# Tuning a minibinder against a Sordariales lectin

The target is a lectin from Sordariales.

Target sequence: MTYTLQLRVINDTPDVIALVEQTCWSGAGTIWSATNDATQTHFPDTQIHQLQMDGSGSSGMLRFRASSSGTRFAVAVGVHNYKRWCDVQVDLADDQPLTRLHGAYYAEGDPKNAALWAQASEAAGTEAQSGRQVRVAFYKSEGERLLAVVTYA

Starting binder sequence: MDLEKVKEFFKKYGLPYDDDEEVEDYVYEVLTNGVRYFYHEEPNGMKTIKYLTEEEYKELLEIIQ

This is the structural model for those sequences.
Amino acid sequence: MTYTLQLRVINDTPDVIALVEQTCWSGAGTIWSATNDATQTHFPDTQIHQLQMDGSGSSGMLRFRASSSGTRFAVAVGVHNYKRWCDVQVDLADDQPLTRLHGAYYAEGDPKNAALWAQASEAAGTEAQSGRQVRVAFYKSEGERLLAVVTYA
Amino acid sequence: MDLEKVKEFFKKYGLPYDDDEEVEDYVYEVLTNGVRYFYHEEPNGMKTIKYLTEEEYKELLEIIQ
């Protein structure tokens, strides 16, 4: 059975954020799609992404860069043991590829593995220099059709 | 074209393109079709797309020209 997750990204800052990296775990049917061109790198207000997941144990991550400040953050969303989970990482360095950040959630013994089992319906992180918060929260958190919203403020 | 510099460019994003033919194919797509992203799939099934920023795209063009 597939899960679908609509992820809305709302930028409530004066900066412009750009999608710079995305990852999908795992299986052929687990994939991000957007309502606009996947090669678009800048949006100032709101963008909508859809994650299709071909089963429990699937997840996706999106990484963004703020154009003026240059900070990078990422959000993770998925389904683990039939429940949604999410996480946020802020103040990311350029040399931390998303494949490694995403893989850490599934690596035995890695502290990030706990997020799969916490199965949180919300998570947040605060950028050290800007004081801005990245928050992800599920608004439809049950069943096979999920809705989550990221706010950057 | 300096294939080793292109490979070094990709390595900083965790994309170890160390096959000359694969690197040449990507360079061809950049030059011919203006591709500003690259895709990678790990043997474990992790799939990634990296979208180049304006600065990163300019850096890549300087390497391959």

Every structure and outcome here is a computed prediction, and none has been tested by experiment.

## 1. M46K and I49L

Does the binder gain or lose affinity with M46K and I49L, relative to the starting design, our first incumbent?

Prediction: It loses a great deal of affinity.

Both mutations sit in the binder's second strand. M46 packs against target T23, W25, T99 and H102, while I49 rests on target Q22 and shares a backbone hydrogen bond with it. The variant has no reliable pose. Burying a charged lysine in methionine's place is probably costly, but I49L may also contribute.

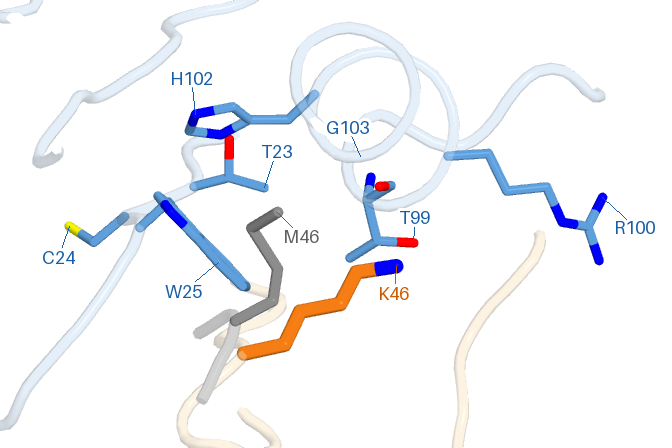
M46K overlaid on the incumbent's pose near target T23, W25, T99 and H102, with the old side chain gray, the new one orange and target residues blue. In every panel, a dashed line is a polar contact in that particular model; the text goes by what most predictions agree on, which may be fewer bonds.

## 2. M46S

Is the M46S variant expected to bind the target more strongly?

Prediction: No, it appears to bind more weakly.

Serine only grazes target residues C24 through G27, giving up methionine's packing on T23, W25, T99 and H102. Binder T48 picks up a contact with target T23, but serine seems too short to fill the vacated space.

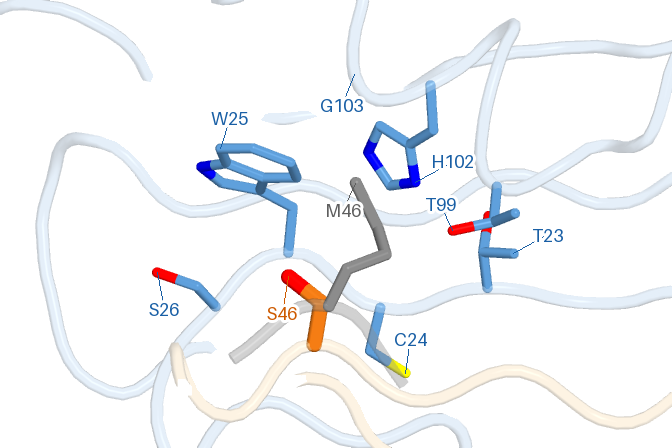
M46S with target T23, C24, W25, S26, T99 and H102.

## 3. M46I and K50Y

Weaker or stronger: the binder with M46I and K50Y?

Prediction: Weaker.

I46 reaches the same target residues as methionine. Farther along the strand, Y50 keeps lysine's packing on target E21 and adds a hydrogen bond to target R72. Their neighbours shift, however: binder K47 stops packing on target C24, and binder T48 trades its contacts with target Q22 and T99 for E21 and T23. A branched isoleucine may disturb the strand's fit, though the tyrosine could equally be responsible.

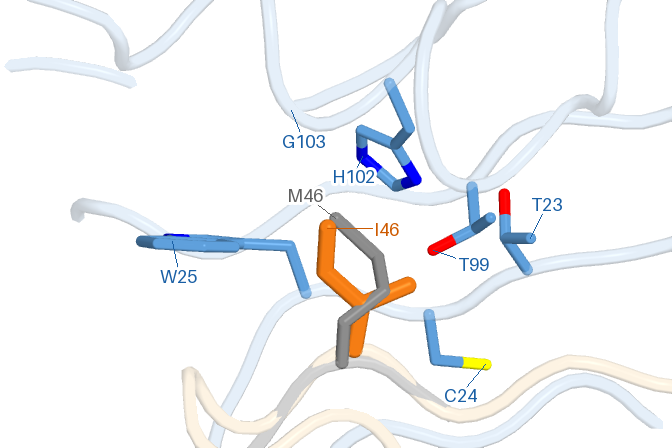
M46I with target T23, W25, T99 and H102.

## 4. M46H

How would you characterise the impact of M46H on the bound state?

Prediction: The bound state is destabilised.

Histidine still packs on target W25, T99 and H102, but T23 passes to binder T48, which loses its hydrogen bond to the backbone of target Q22. Binder N44 also leaves target W25. The variants so far suggest that this site suits a long, flexible, nonpolar side chain.

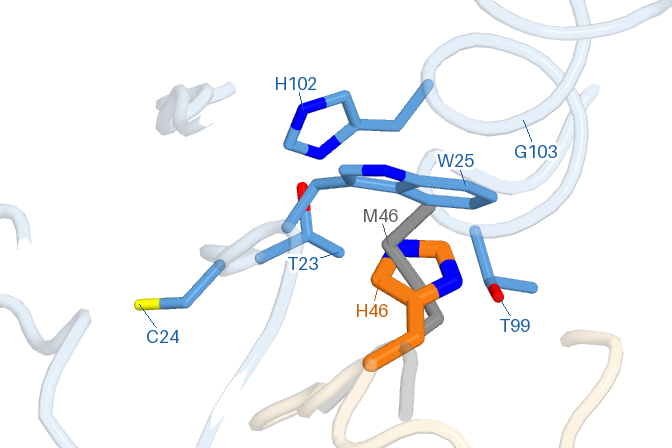
M46H among target T23, W25, T99 and H102.

## 5. Y51L

Can you tell whether the Y51L variant gains or loses affinity relative to the incumbent?

Prediction: It gains affinity and becomes the incumbent.

Near the end of the binder's second strand, Y51 packs on target L19, V20, Q22 and T39 and hydrogen-bonds to Q22. Leucine keeps L19, V20 and the backbone bond to V20, and contacts E21 in place of Q22 and T39. Elsewhere, binder L15 settles on target P97. Nonpolar packing may matter more here than tyrosine's hydrogen bond.

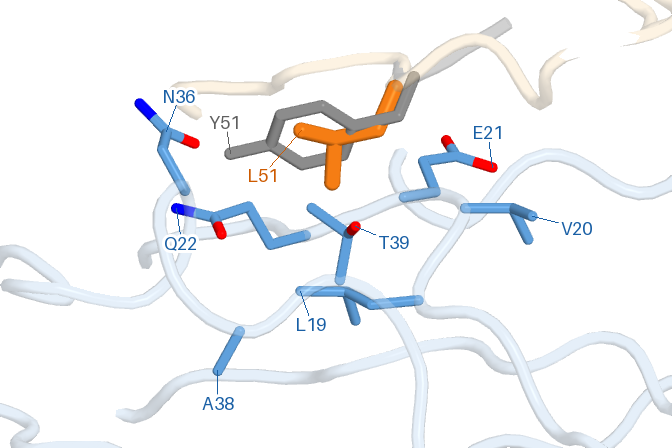
Y51L with target L19, V20, E21, Q22 and T39.

## 6. K47E and I49W

Is the variant with K47E and I49W expected to bind more strongly?

Prediction: No, it appears to bind far more weakly.

Binder K47 pairs its backbone with target C24, packs on that residue, and hydrogen-bonds to the backbone of target G27, A28 and T30. The variant cannot be placed with confidence. Glutamate cannot donate hydrogen bonds as lysine does, and tryptophan at 49 may crowd target Q22; either could disrupt the paired strands.

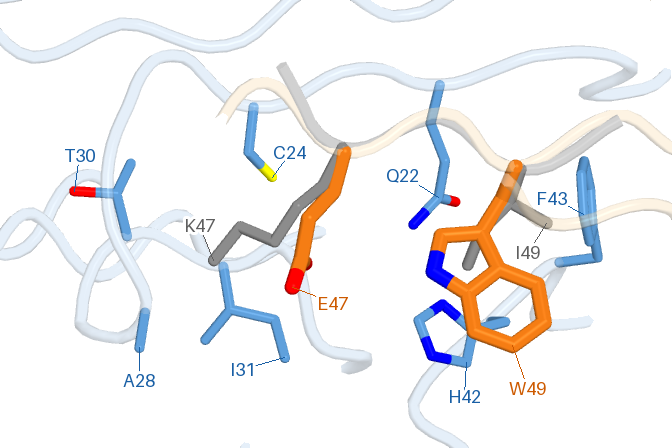
K47E and I49W with target Q22, C24, A28 and T30.

## 7. K47E and K50R

Weaker or stronger: the binder with K47E and K50R?

Prediction: Much weaker.

E47 retains the backbone bond to target C24 but loses its packing there and the bonds to the target's G27, A28 and T30 loop. That loop probably favors a positive amine directed at its carbonyls. Meanwhile, R50 packs on target E21, which lysine only brushes in the incumbent, but brings positive charge close to target R63 and R72. Both mutations are plausible liabilities.

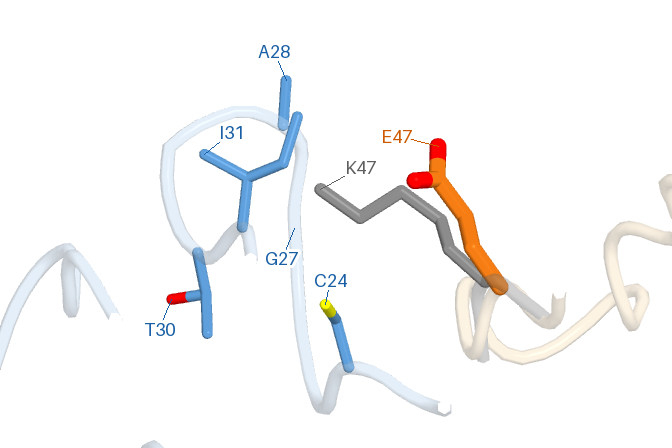
K47E beside target C24, G27, A28 and T30.

## 8. Y13E and K50R

What do Y13E and K50R do to the bound state?

Prediction: The bound state is greatly destabilised.

Y13, in the binder's first helix, lightly touches target D94, D95 and P97; E13 makes no lasting contact. R50 again packs on target E21, while binder L51 loses E21 and binder L15 loses target P97. The target's aspartates might repel glutamate, but that effect cannot be separated from K50R.

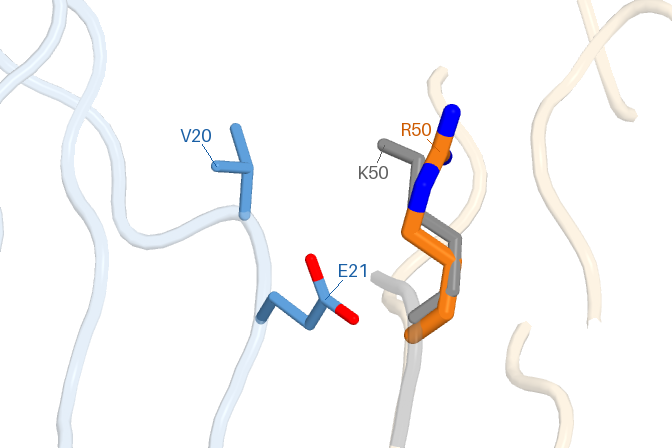
K50R beside target V20 and E21.

## 9. K12I and K50E

Would you expect a gain or a loss of affinity from K12I and K50E?

Prediction: A large loss of affinity.

In the incumbent, K12 in the first helix skims target D94 and D95, and K50 skims target V20 and E21. No dependable pose emerges for the variant. Both mutations remove a positive charge near acidic target residues, and E50 adds a negative one, so poorer charge matching is a reasonable guess.

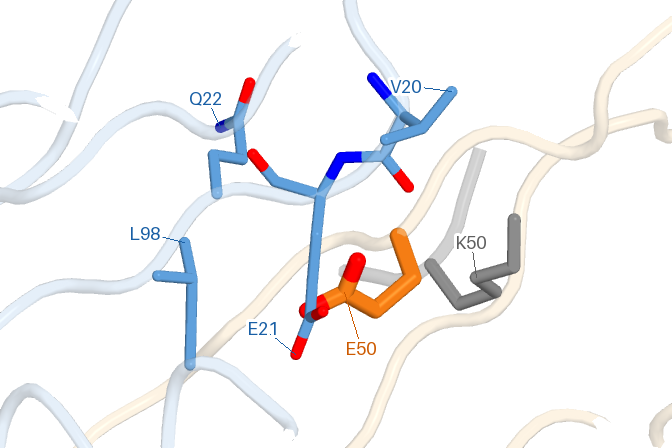
K50E overlaid on the incumbent's pose near target V20, E21 and Q22.

## 10. L15K and L51Y

Is the variant with L15K and L51Y predicted to bind more strongly?

Prediction: No, it appears to bind more weakly.

In a binder loop, lysine at 15 gives up leucine's packing on target P97. The restored Y51 keeps target L19 and V20, and trades E21 for Q22, N36 and A38. The result agrees with the earlier preference for leucine over tyrosine, although L15K may share the cost.

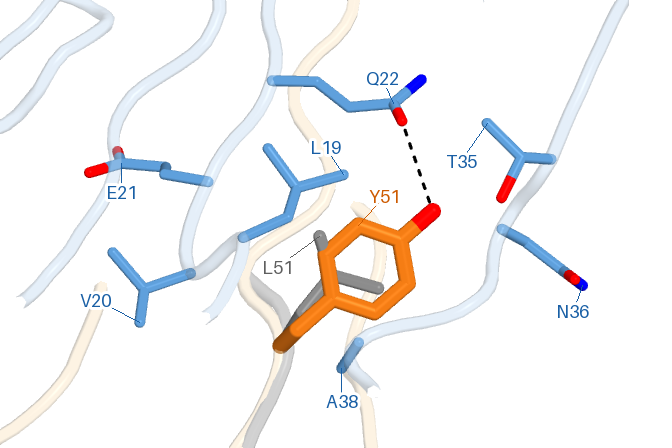
L51Y with target L19, V20, E21, Q22, N36 and A38.

## 11. Y13N and N44D

Weaker or stronger: the binder with Y13N and N44D?

Prediction: Far weaker.

The incumbent's N44, in the loop before the second strand, packs on target W25, while its Y13 lies at the fringe of the interface. The variant's position on the target is uncertain. Aspartate may sit poorly against W25, or removing the aromatic ring at 13 may unsettle the binder.

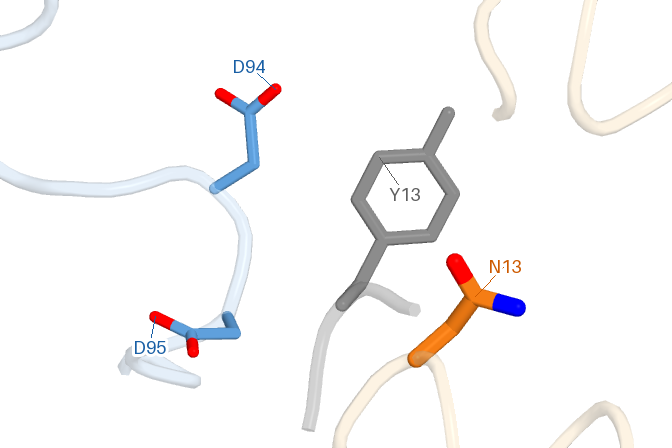
Y13N near target D94 and D95.

## 12. T48S

How would you describe the effect of T48S on the bound state?

Prediction: The bound state is destabilised.

Midway along the second strand, binder T48 packs on target T23. Serine, a methyl group smaller, makes only glancing contact with target Q22, T23 and T99. Binder L15, M46 and L51 also lose target P97, T23 and E21, respectively. In this incumbent, the methyl group seems to help seat the strand.

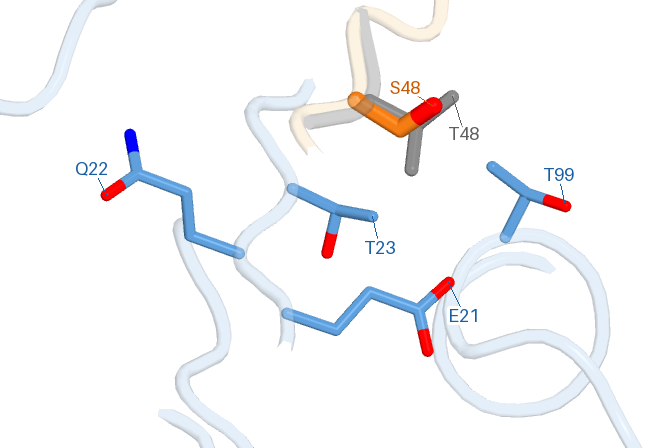
T48S with target E21, Q22, T23 and T99.

## 13. Y13H

Does the Y13H variant gain or lose affinity against the incumbent?

Prediction: It loses much of its affinity.

Histidine drops tyrosine's faint contact with target D94, D95 and P97, and binder L15, M46 and L51 again lose packing. So light a contact hardly explains so large an effect. Since this mutation stands alone, Y13 itself appears important, perhaps in supporting the binder's fold.

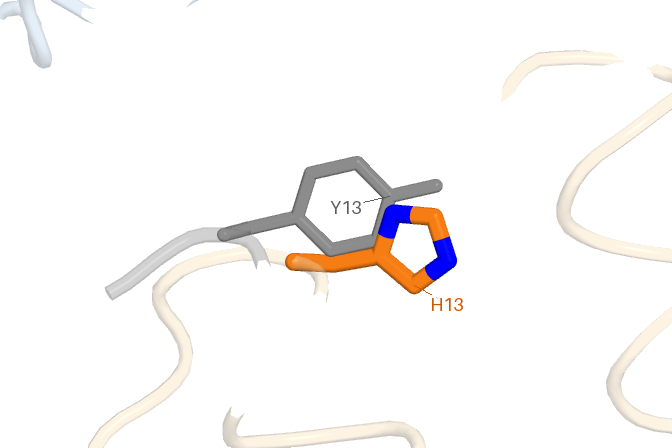
Y13H with the incumbent overlaid on the variant's pose, and no target residue close enough to draw.

## 14. K47P and I49L

Is the variant with K47P and I49L expected to bind more strongly?

Prediction: No, it appears to bind much more weakly.

Binder K47 and I49 form backbone hydrogen bonds with target C24 and Q22, and the variant yields no trustworthy pose. Proline lacks both the backbone NH used in strand pairing and lysine's amine, making it a likely cause. However, I49L also appears in the first variant and is never tested alone.

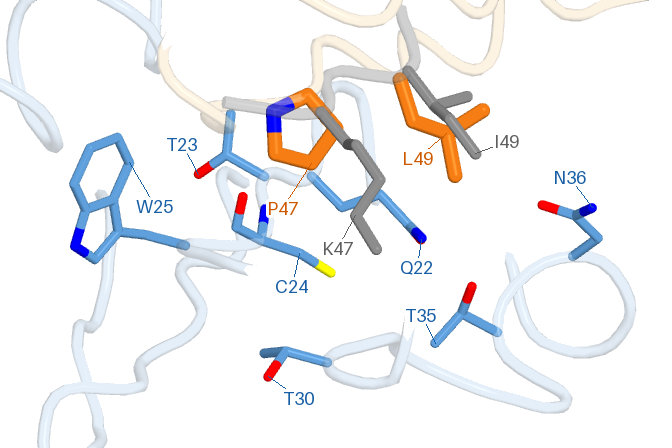
K47P and I49L overlaid on the incumbent's pose near target Q22, T23, C24 and T30.

## 15. L51W and T53V

Weaker or stronger: the binder with L51W and T53V?

Prediction: Much stronger, and both mutations pass into the new incumbent.

W51 keeps leucine's packing on target L19, V20 and E21 and its backbone bond to V20, and adds Q22. In the following loop, T53 only brushes target V20, and valine brushes V20, R65 and R72. Binder E42 and K50 gain packing on target T99 and E21, although binder L15 leaves target P97. Tryptophan's broad, mostly nonpolar ring may cover this surface better than leucine or tyrosine, but valine's share is unknown.

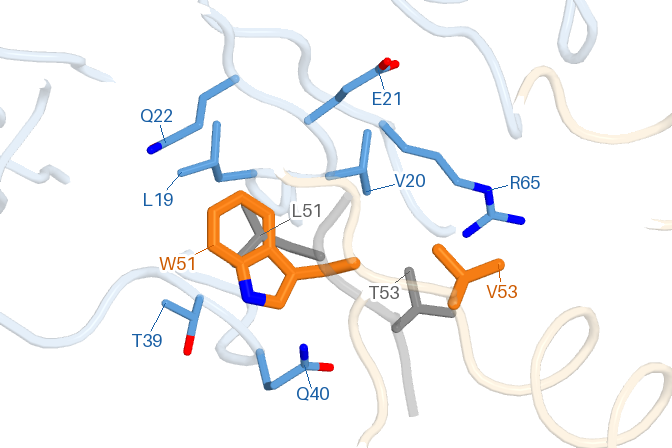
L51W and T53V with target L19, V20, E21, Q22 and R65.

## 16. R36V

How would you characterise the impact of R36V on the bound state?

Prediction: The bound state is strongly destabilised.

Neither arginine nor valine in this binder loop touches the target consistently, so direct contacts do not explain the result. Binder E42 loses target T99, and binder E56 comes near the like-charged target D94. Arginine may help shape the binder or offset its many acidic residues.

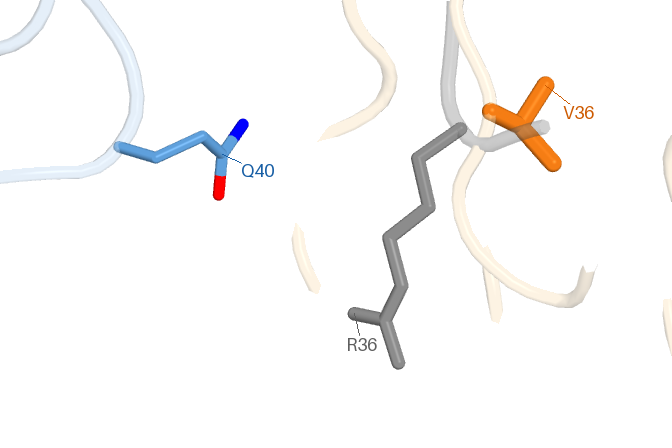
R36V near target Q40.

## 17. T48S and V53M

Can you tell whether T48S and V53M bring a gain or a loss of affinity?

Prediction: A gain, and the variant becomes the incumbent with both mutations.

Methionine at 53 packs on target V20, F43 and R65, where valine makes only marginal contacts. Serine at 48 gives up threonine's packing on target T99 and its hydrogen bond to the backbone of target Q22. Because T48S alone lowers predicted affinity in an earlier incumbent, methionine's longer nonpolar reach is the likelier source of the gain, though no variant isolates it.

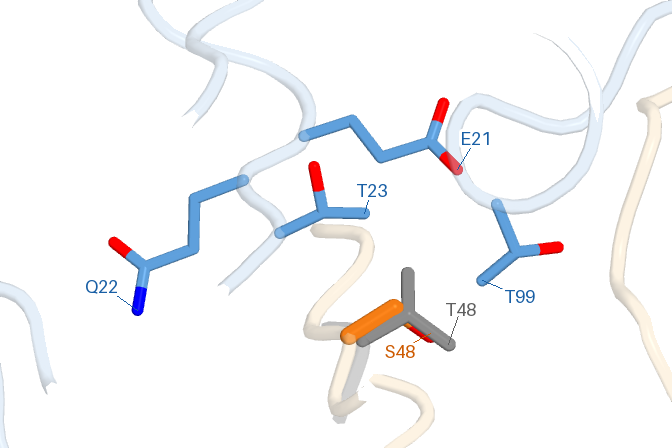
T48S beside target E21, Q22, T23 and T99.

## 18. K12N and L52H

Is the variant with K12N and L52H predicted to bind more strongly?

Prediction: No, it appears to bind more weakly.

N12 skims target D94 and D95 as lysine does, but without the complementary charge. In the loop after the second strand, H52 loses leucine's slight contact with target F43. These small contact changes leave the cause unclear.

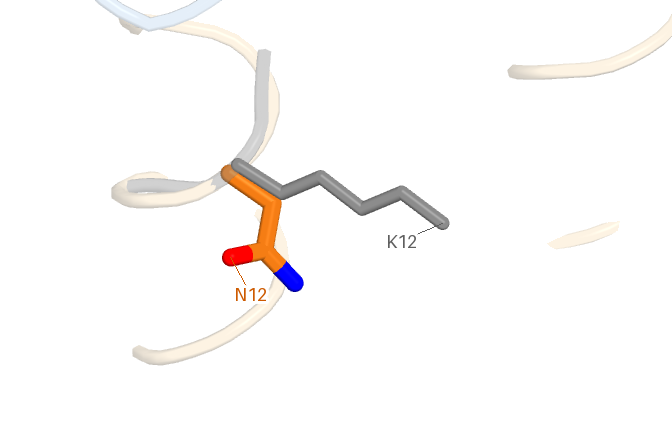
K12N, with no target residue close enough to draw.

## What this target wants

The best design comes from variant 17 and carries T48S, Y51W and T53M relative to the start. It is predicted to bind far more strongly than the starting design, with a confidently modelled interface.

Final binder sequence: MDLEKVKEFFKKYGLPYDDDEEVEDYVYEVLTNGVRYFYHEEPNGMKSIKWLMEEEYKELLEIIQ

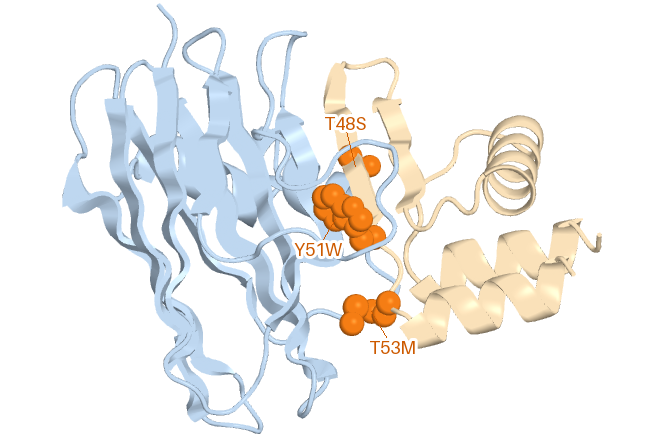
The final complex, with the target pale blue, the binder pale orange and side chains that differ from the start shown as orange spheres.

The predictions favor a binder strand that pairs with the target's own, joining the backbones of binder 47, 49 and 51 to target C24, Q22 and V20. At one end, they favor a flexible, nonpolar methionine at 46 against target W25, T99 and H102, and a lysine at 47 donating hydrogen bonds to the backbone of target G27 and T30. At the other, they favor large hydrophobic side chains: W51 over target L19 through Q22, F43 and P44, and M53 against target V20, F43 and R65.

Between them, I49 packs on target Q22 and K50 forms a salt bridge with target E21; both are worth keeping, although neither is mutated alone. Binder E55 and E56 form salt bridges with target R65 and R72, but their value is untested.

The predictions discourage small or polar replacements at binder 46, and variants with glutamate or proline at 47 or a substitute at 50 all fare worse. Serine at 48 is carried along without evidence that it helps. Finally, the predictions favor keeping binder Y13 and R36, where a single mutation sharply lowers computed affinity despite little direct contact with the target.